Researcher: A methionine on a strand of ribosome-binding factor A marks the site this minibinder faces.

Target: MSKDRMRSVDSTIQKELSSVFIREVFPCFECLITVTGVKTSADLRHCNVYVSVMGSNQQKEDVIRFLRDRSEEFFNHLSKRIRMKFTPVIHWHCDDTPETADRLSSLIDSIDIPSEDED

Starting binder: SPEEDERRLERRGINLAKRYRNADKKERRKIRREMRRLAKQAKDPRLARILLANIKQMENALN

A model of the two together, with the target as the first chain:
């Protein structure tokens, strides 16, 4: 899979998740929440989704738990909206670093998706 | 206090984001415009950046 094709997949997933966030996530919380990055595996079976939350540590934990509890709903949305060979399983990550804009840009451009090689 | 002013901007941004779901096209455009105004007023660069990121997220969702 070429890098350009993978970036197109990541962008598509991010746009679809943005729509669901506006409908289903924003109404549930009293903090600003955004999808800051998506990195999909080359086999299209997994994607790492990075979420920025401006709020307390408790609010960040609550948002991530909410997203994880509803992973099937997000998966079903992607499967209906995206024409791909596989619909990836979503792995949610909270990005809580203080230099958010520069860090997020660097993460999107340079970060490798957490892999199975953390042995 | 400056911290209270910043929290007020943040709360306003949160309320705009929550309203976006049920807003018609004309109101959605007004919400994006107001959120940009809040981002310009924000003194905390993290707040400004997340407000701008939310505007981009809203624009992506129009398609």
């Amino acid at each position: 899979m070429s890098k350009d094709r993978m970036r197109s997949v990541d962008s598509t997933i991010q746009k679809e998740l943005s729509s669901v966030f506006i409908r289903e996530v924003f109404p549930c919380f009293e903090c600003l929440i955004t999808v800051t990055g998506v990195k999909t595996s080359a086999d299209l079976r997994h994607c790492n989704v990075y979420v920025s939350v401006m709020g307390s540590n408790q609010q960040k934990e609550d948002v991530i738990r909410f997203l994880r509890d509803r992973s099937e709903e997000f998966f079903n949305h992607l499967s209906k909206r995206i024409r791909m060979k596989f619909t990836p399983v979503i792995h949610w990550h909270c990005d809580d670093t203080p230099e958010t804009a520069d860090r997020l840009s660097s993460l999107i451009d340079s970060i490798d998706i957490p892999s199975e090689d953390e042995d | 206090s400056p911290e209270e002013d910043e929290r007020r901007l943040e709360r306003r941004g949160i309320n705009l984001a929550k309203r976006y779901r049920n807003a018609d096209k004309k109101e959605r455009r007004k919400i994006r415009r107001e959120m940009r105004r809040l981002a310009k007023q924000a003194k905390d660069p993290r707040l400004a950046r997340i407000l701008l990121a939310n505007i981009k997220q809203m624009e992506n969702a129009l398609n």

Modeller: Every structure and outcome here is computed by a prediction model, not measured in an assay.

Researcher: Binder A61, on helix 3, touches target S19. Say we engineer in A61L: predicted gain, loss, or no real change in binding?

Modeller: A large predicted loss. Leucine reaches target I22 as well as S19, but may be too bulky against that helix.

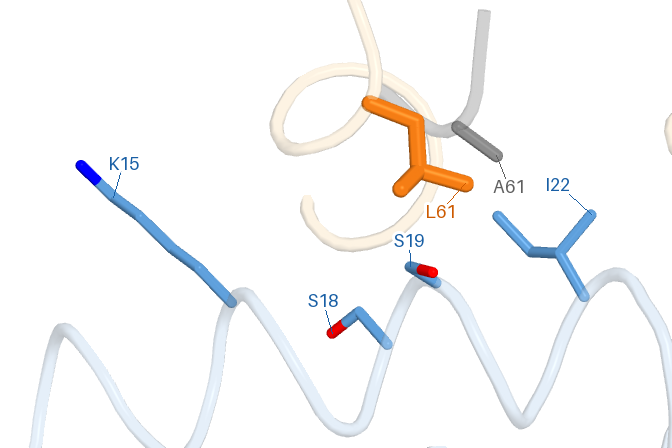
A61L near target S19 and I22, with the old side chain gray, the new orange and target residues blue. The close-ups each come from a single predicted structure, whose polar contacts are dashed; the text follows the consensus of the predictions, so the two can differ.

Researcher: Binder A17 touches target F26, R46 meets target M54, and I50 covers target L32, T34 and S52 through M54. Is predicted binding lower or higher after A17G, R46E and I50R?

Modeller: Lower. R50 hydrogen-bonds to target S52 and V53's backbone, but all the mutated positions lose packing, which probably outweighs that.

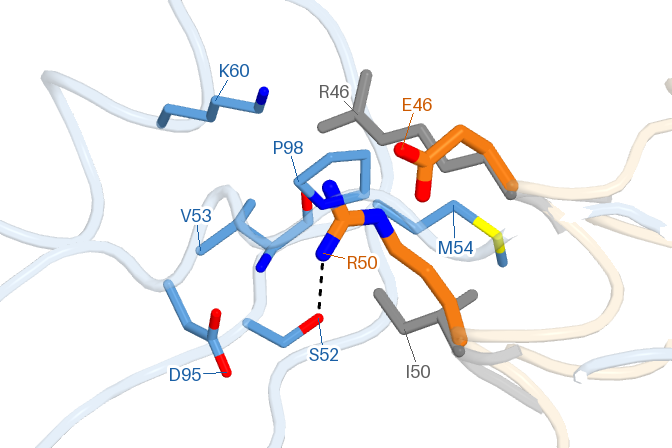
I50R and R46E near target S52, V53 and M54, the old binder overlaid on the new pose.

Researcher: Binder K18 touches target P27 and salt-bridges E30, while L51 rests on target L32. Is A17F, K18Y, I50L plus L51I predicted to strengthen or weaken binding?

Modeller: Predicted to weaken it greatly. No reliable pose emerges, so contacts cannot say why.

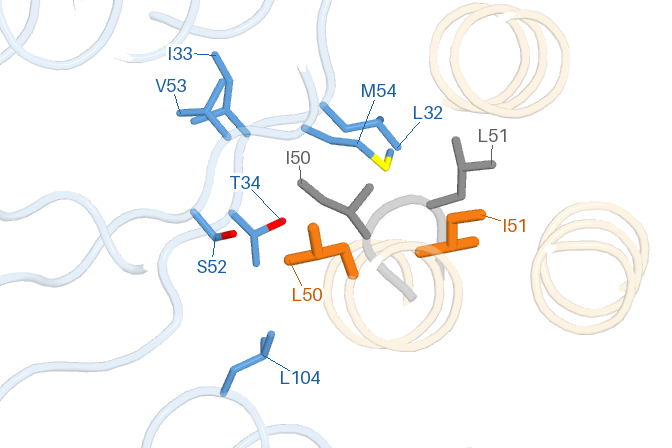
I50L and L51I near target L32, T34 and M54.

Researcher: Binder I14 lies against target E30, C31 and L32, L47 against target M54, and N60 against target K15. Is I14V, L47M, N60Q plus A61G a downgrade?

Modeller: No, essentially a lateral move in the prediction. V14, M47 and Q60 keep those partners, suggesting conservative changes fit. G61 only grazes the target.

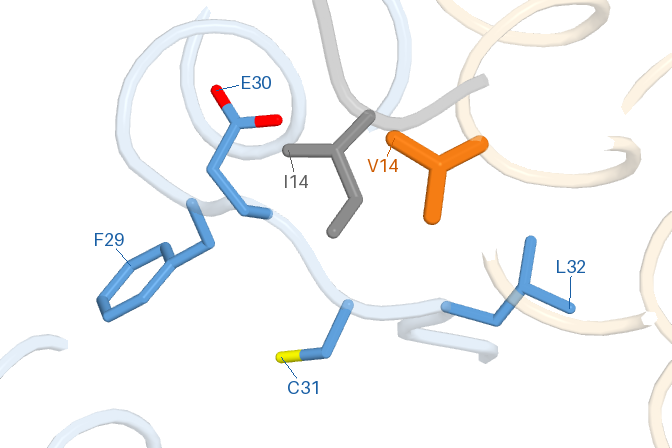
I14V near target E30, C31 and L32.

Researcher: Binder Q57 hydrogen-bonds to target T34 and V35's backbone, M58 grazes target I22, and R49 has no steady partner. How's binding affected by R49V, Q57N, M58R and A61W?

Modeller: Very negatively, the model predicts, and the pose is uncertain. Bulk at 61 is one suspect, given A61L.

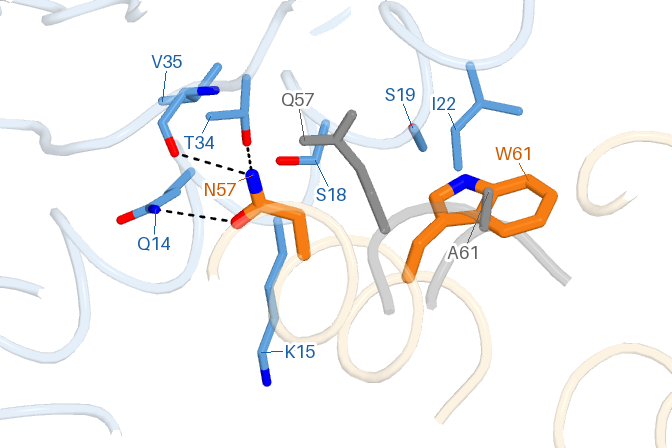
Q57N and A61W near target S19, T34 and V35.

Researcher: Binder E10 skims target L32 and M54, R21 touches target R23 and hydrogen-bonds to its backbone, and N63 lacks steady contact. Predict the consequence of E10Y, R21A, I50Q and N63Q for engagement.

Modeller: Probably stronger engagement; this replaces the start as the working design. Y10 covers target L32 and M54, hydrogen-bonding to M54's backbone. Q50 hydrogen-bonds to target T34 and S52, and A21 meets target I22. Combining packing with hydrogen bonds may suit these strands, though no mutation is isolated.

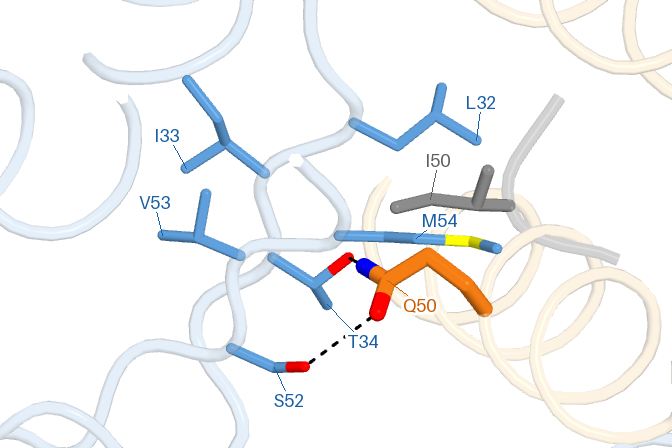
I50Q near target L32, T34, S52 and M54.

Researcher: Binder A21 now touches target I22. With A21V, gain, loss, or no real change?

Modeller: No real change is predicted. Valine adds target R23, but binder Y20 leaves target I22, perhaps an even trade.

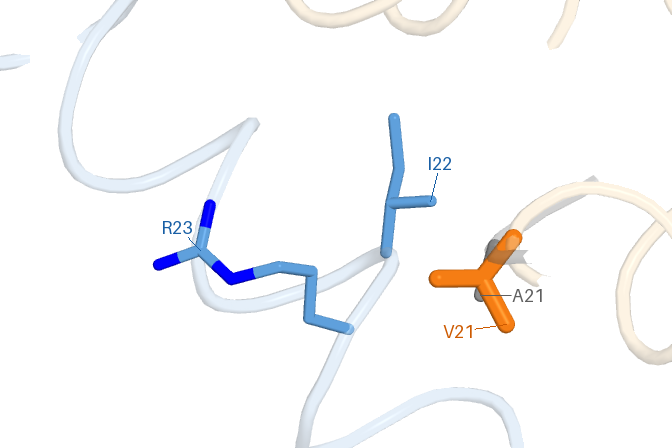
A21V near target I22 and R23.

Researcher: Binder I14 lies on target E30 through L32. Is predicted binding lower or higher after I14P?

Modeller: Much lower. Proline keeps those contacts, but binder Y10 loses its hydrogen bond and its packing against target L32. Lacking a backbone amide hydrogen, proline probably distorts helix 1.

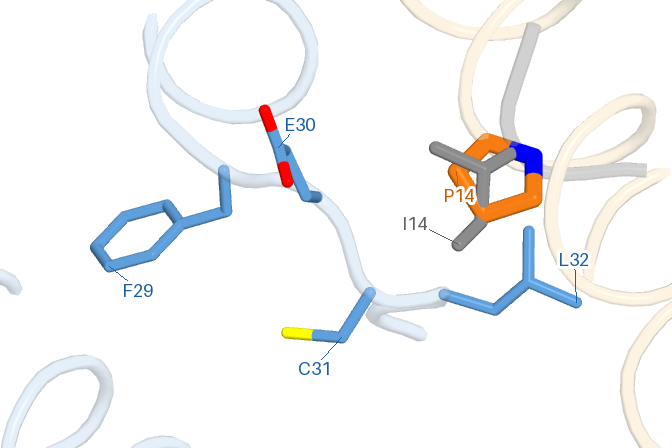
I14P near target E30, C31 and L32.

Researcher: Binder L51 sits against target L32. Is L51D predicted to strengthen or weaken binding?

Modeller: Predicted to weaken it sharply, leaving no dependable pose. Burying a charge against leucine is probably costly.

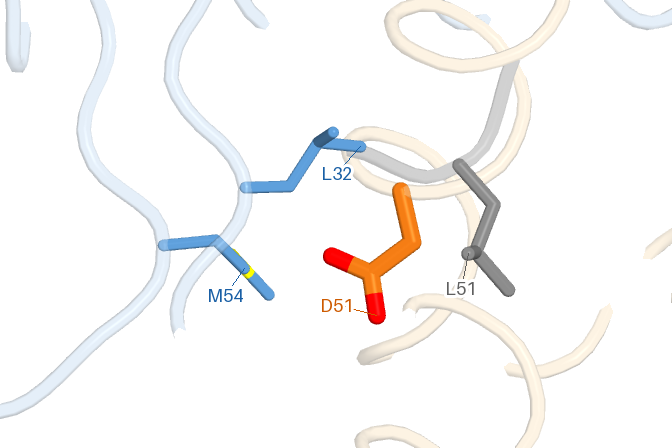
L51D near target L32 and M54.

Researcher: Binder R46 touches target M54 near the like-charged K60, N60 skims target K15, and A61 meets target S18 and S19. Should R46Y, N60E plus A61K be considered a downgrade?

Modeller: Yes, a predicted downgrade. Y46 keeps target M54 and E60 engages target K15, but K61 makes only glancing contact, perhaps fitting less well than alanine.

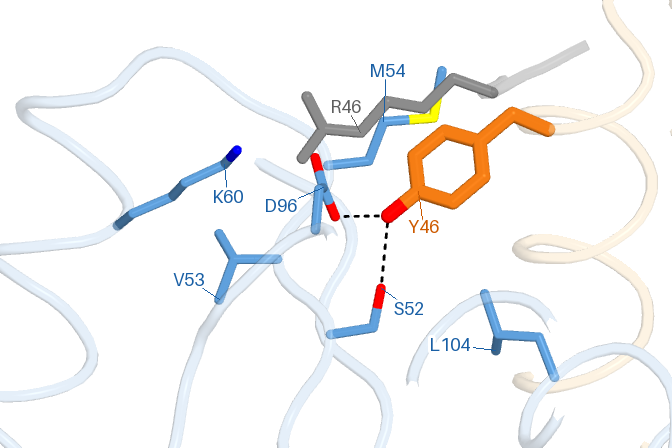
R46Y near target M54 and K60.

Researcher: Binder K18 pairs with target E30, Q50 and Q57 hydrogen-bond to the target's strands, and A61 meets its helix. How's binding affected by K18S, Q50G, Q57E and A61D?

Modeller: Very negatively in the prediction, with no trustworthy pose. Lost polar contacts and a charge at 61 could both contribute.

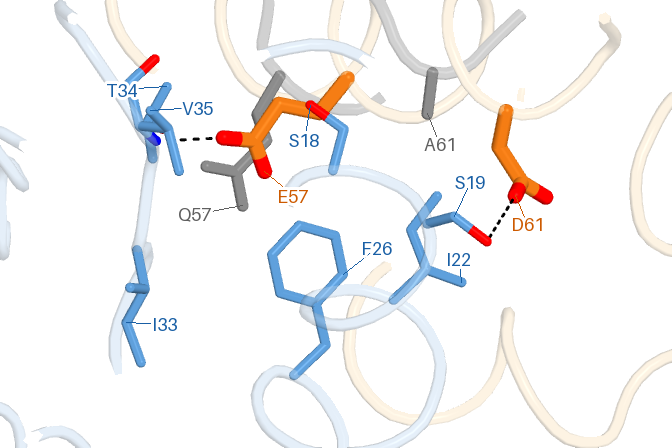
Q57E and A61D near target S18, S19 and T34.

Researcher: Binder R33 salt-bridges target D117, while I14, Q50 and A61 sit as before. Predict the consequence of I14Q, R33A, Q50R and A61E.

Modeller: Probably far weaker engagement. The binder cannot be placed confidently, so the cause stays unresolved.

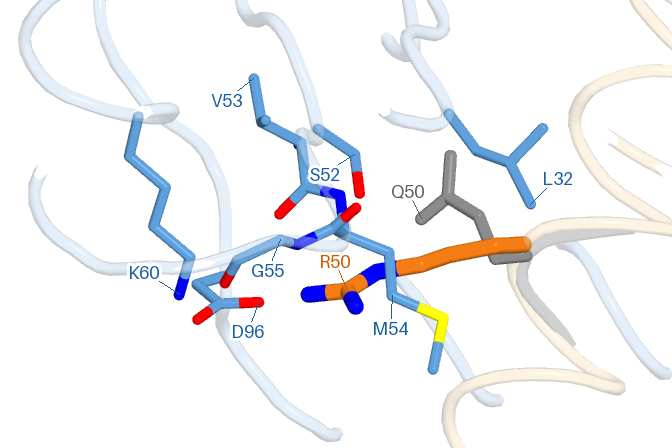
Q50R near target L32, S52 and M54, the variant overlaid on the earlier pose.

Researcher: Binder Q50 hydrogen-bonds to target T34 and S52. Say we introduce Q50H: gain, loss, or no real change?

Modeller: No real change is expected. Histidine keeps the bond to target S52 and the packing against L32 and M54, which apparently suffices.

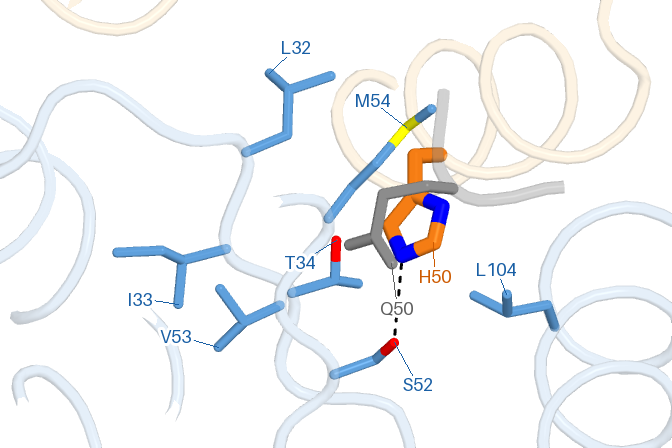
Q50H near target L32, S52 and M54.

Researcher: Binder R46, L51 and A53 touch target M54, L32 and T34, respectively. Is predicted binding lower or higher after R46E, L51N and A53V?

Modeller: Much lower, without a reliable pose. Polarity at 51 is a plausible cause, echoing L51D, though this trial cannot isolate it.

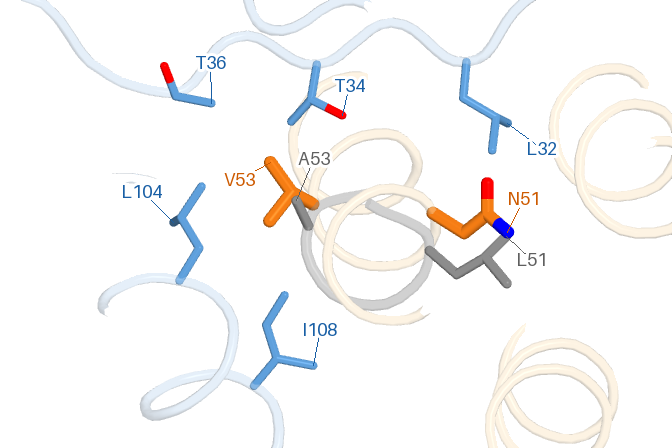
A53V and L51N near target L32 and T34, the variant overlaid on the earlier pose.

Researcher: Binder Y10 covers target L32 and M54, R36 hydrogen-bonds to target I111's backbone, R49 grazes target A101 and S105, and A53 meets target T34. Is Y10W, R36L, R49M plus A53T predicted to strengthen or weaken binding?

Modeller: Neither; predicted binding stays about the same. W10 preserves tyrosine's contacts, while L36 and M49 add packing toward the target's C-terminus. Binder Q50 loses its bond to target T34, possibly offsetting that.

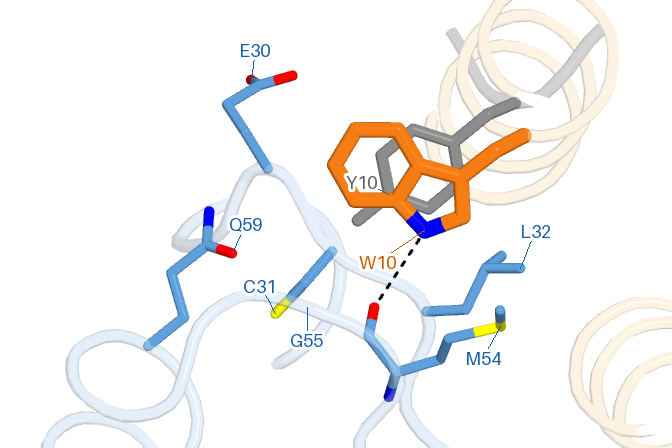
Y10W near target C31, L32 and M54.

Researcher: Binder L52 touches target I108, R28 and R29 skim target I22 and D119, and R11 has no steady partner. Is R11K, R28F, R29Y plus L52N a downgrade?

Modeller: Yes, a predicted downgrade. None of the new residues holds a steady contact; losing leucine's hydrophobic packing may be responsible.

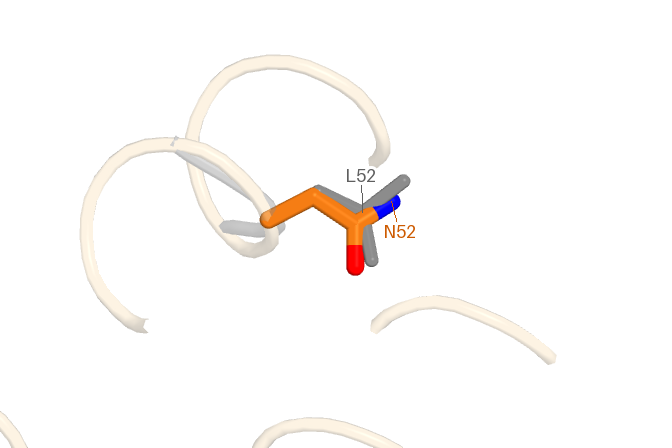
L52N, the old binder overlaid on the new pose, with no target residue close enough to draw.

Researcher: Binder R46 still lies against target M54, near K60. How's binding affected by R46K?

Modeller: Positively, by prediction, so K46 joins the working design. It only brushes target M54. Repulsion from target K60 may ease, but lysine is also positive, so the contacts explain little.

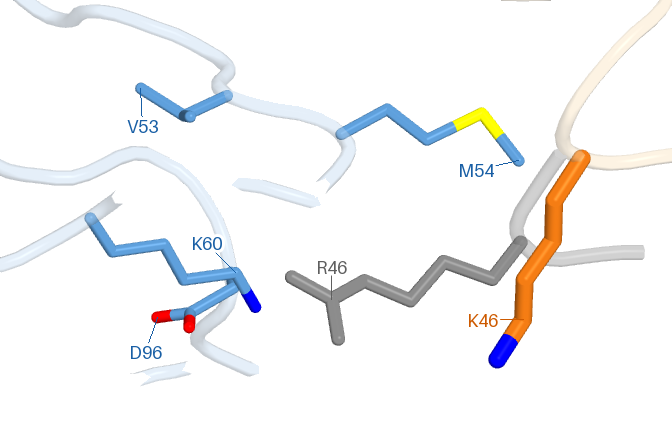
R46K near target M54 and K60.

Researcher: Binder K18 touches target P27 and salt-bridges E30. Predict the consequence of K18M.

Modeller: Probably weaker engagement. Methionine keeps the packing but loses the salt bridge, suggesting the charge matters.

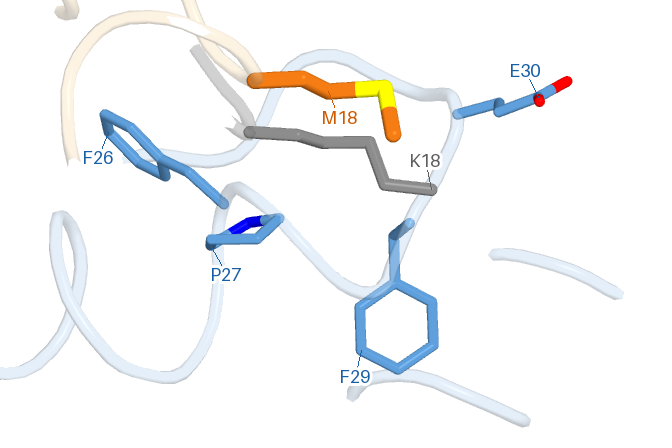
K18M near target P27 and E30.

Researcher: Binder A53 touches target T34, Q57 hydrogen-bonds to target S18 and V35's backbone, and N60 grazes target K15. With A53N, Q57R and N60I, gain, loss, or no real change?

Modeller: A predicted gain, and these mutations carry forward. R57 lies against target Q14 and V35, I60 rests on target K15, and N53 makes only light contact. Binder R49 gains a salt bridge with target E99. Together these may outweigh the lost hydrogen bonds, though no single mutation earns the credit.

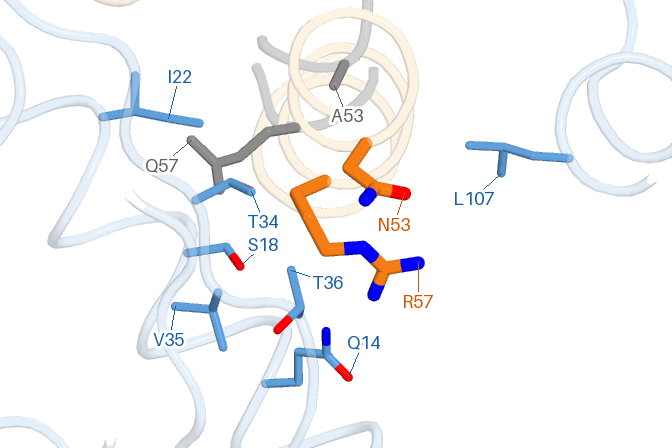
Q57R and A53N near target Q14, T34 and V35.

Researcher: Which design is best overall?

Modeller: The one carrying E10Y, R21A, R46K, I50Q, A53N, Q57R, N60I and N63Q. It is predicted to bind far better than the start, with a confidently modelled interface.

Final binder: SPEEDERRLYRRGINLAKRYANADKKERRKIRREMRRLAKQAKDPKLARQLLNNIKRMEIALQ

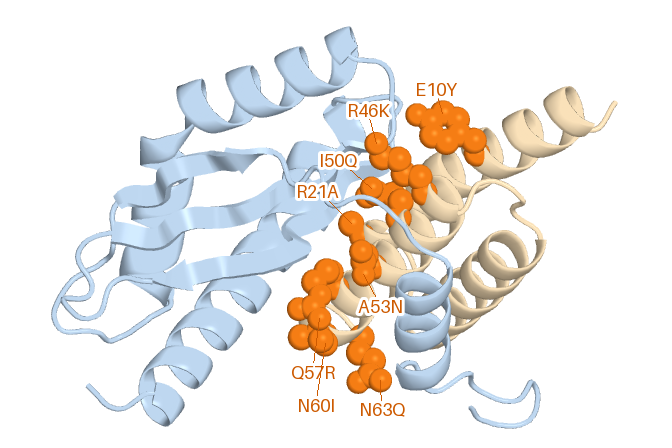
The final complex, target pale blue and binder pale orange, with side chains that differ from the start as orange spheres.

Researcher: What does this target want from a binder?

Modeller: The predictions favor hydrophobic cover for target L32 and M54: leucine at binder position 51, isoleucine or valine at 14, and an aromatic hydrogen-bond donor at 10. Beside that patch, glutamine or histidine at 50 can pack while bonding to target S52. They also favor lysine at 18, facing target E30, lysine over arginine at 46, and a small residue at 61, against target S18 and S19.

Support for the choices at 10 and 50 over the starting residues, and for binder L52, R57 and I60, comes only from combined mutations. The clearest things to avoid are proline at 14, negative charge at 51, bulk at 61 and removing the positive charge at 18.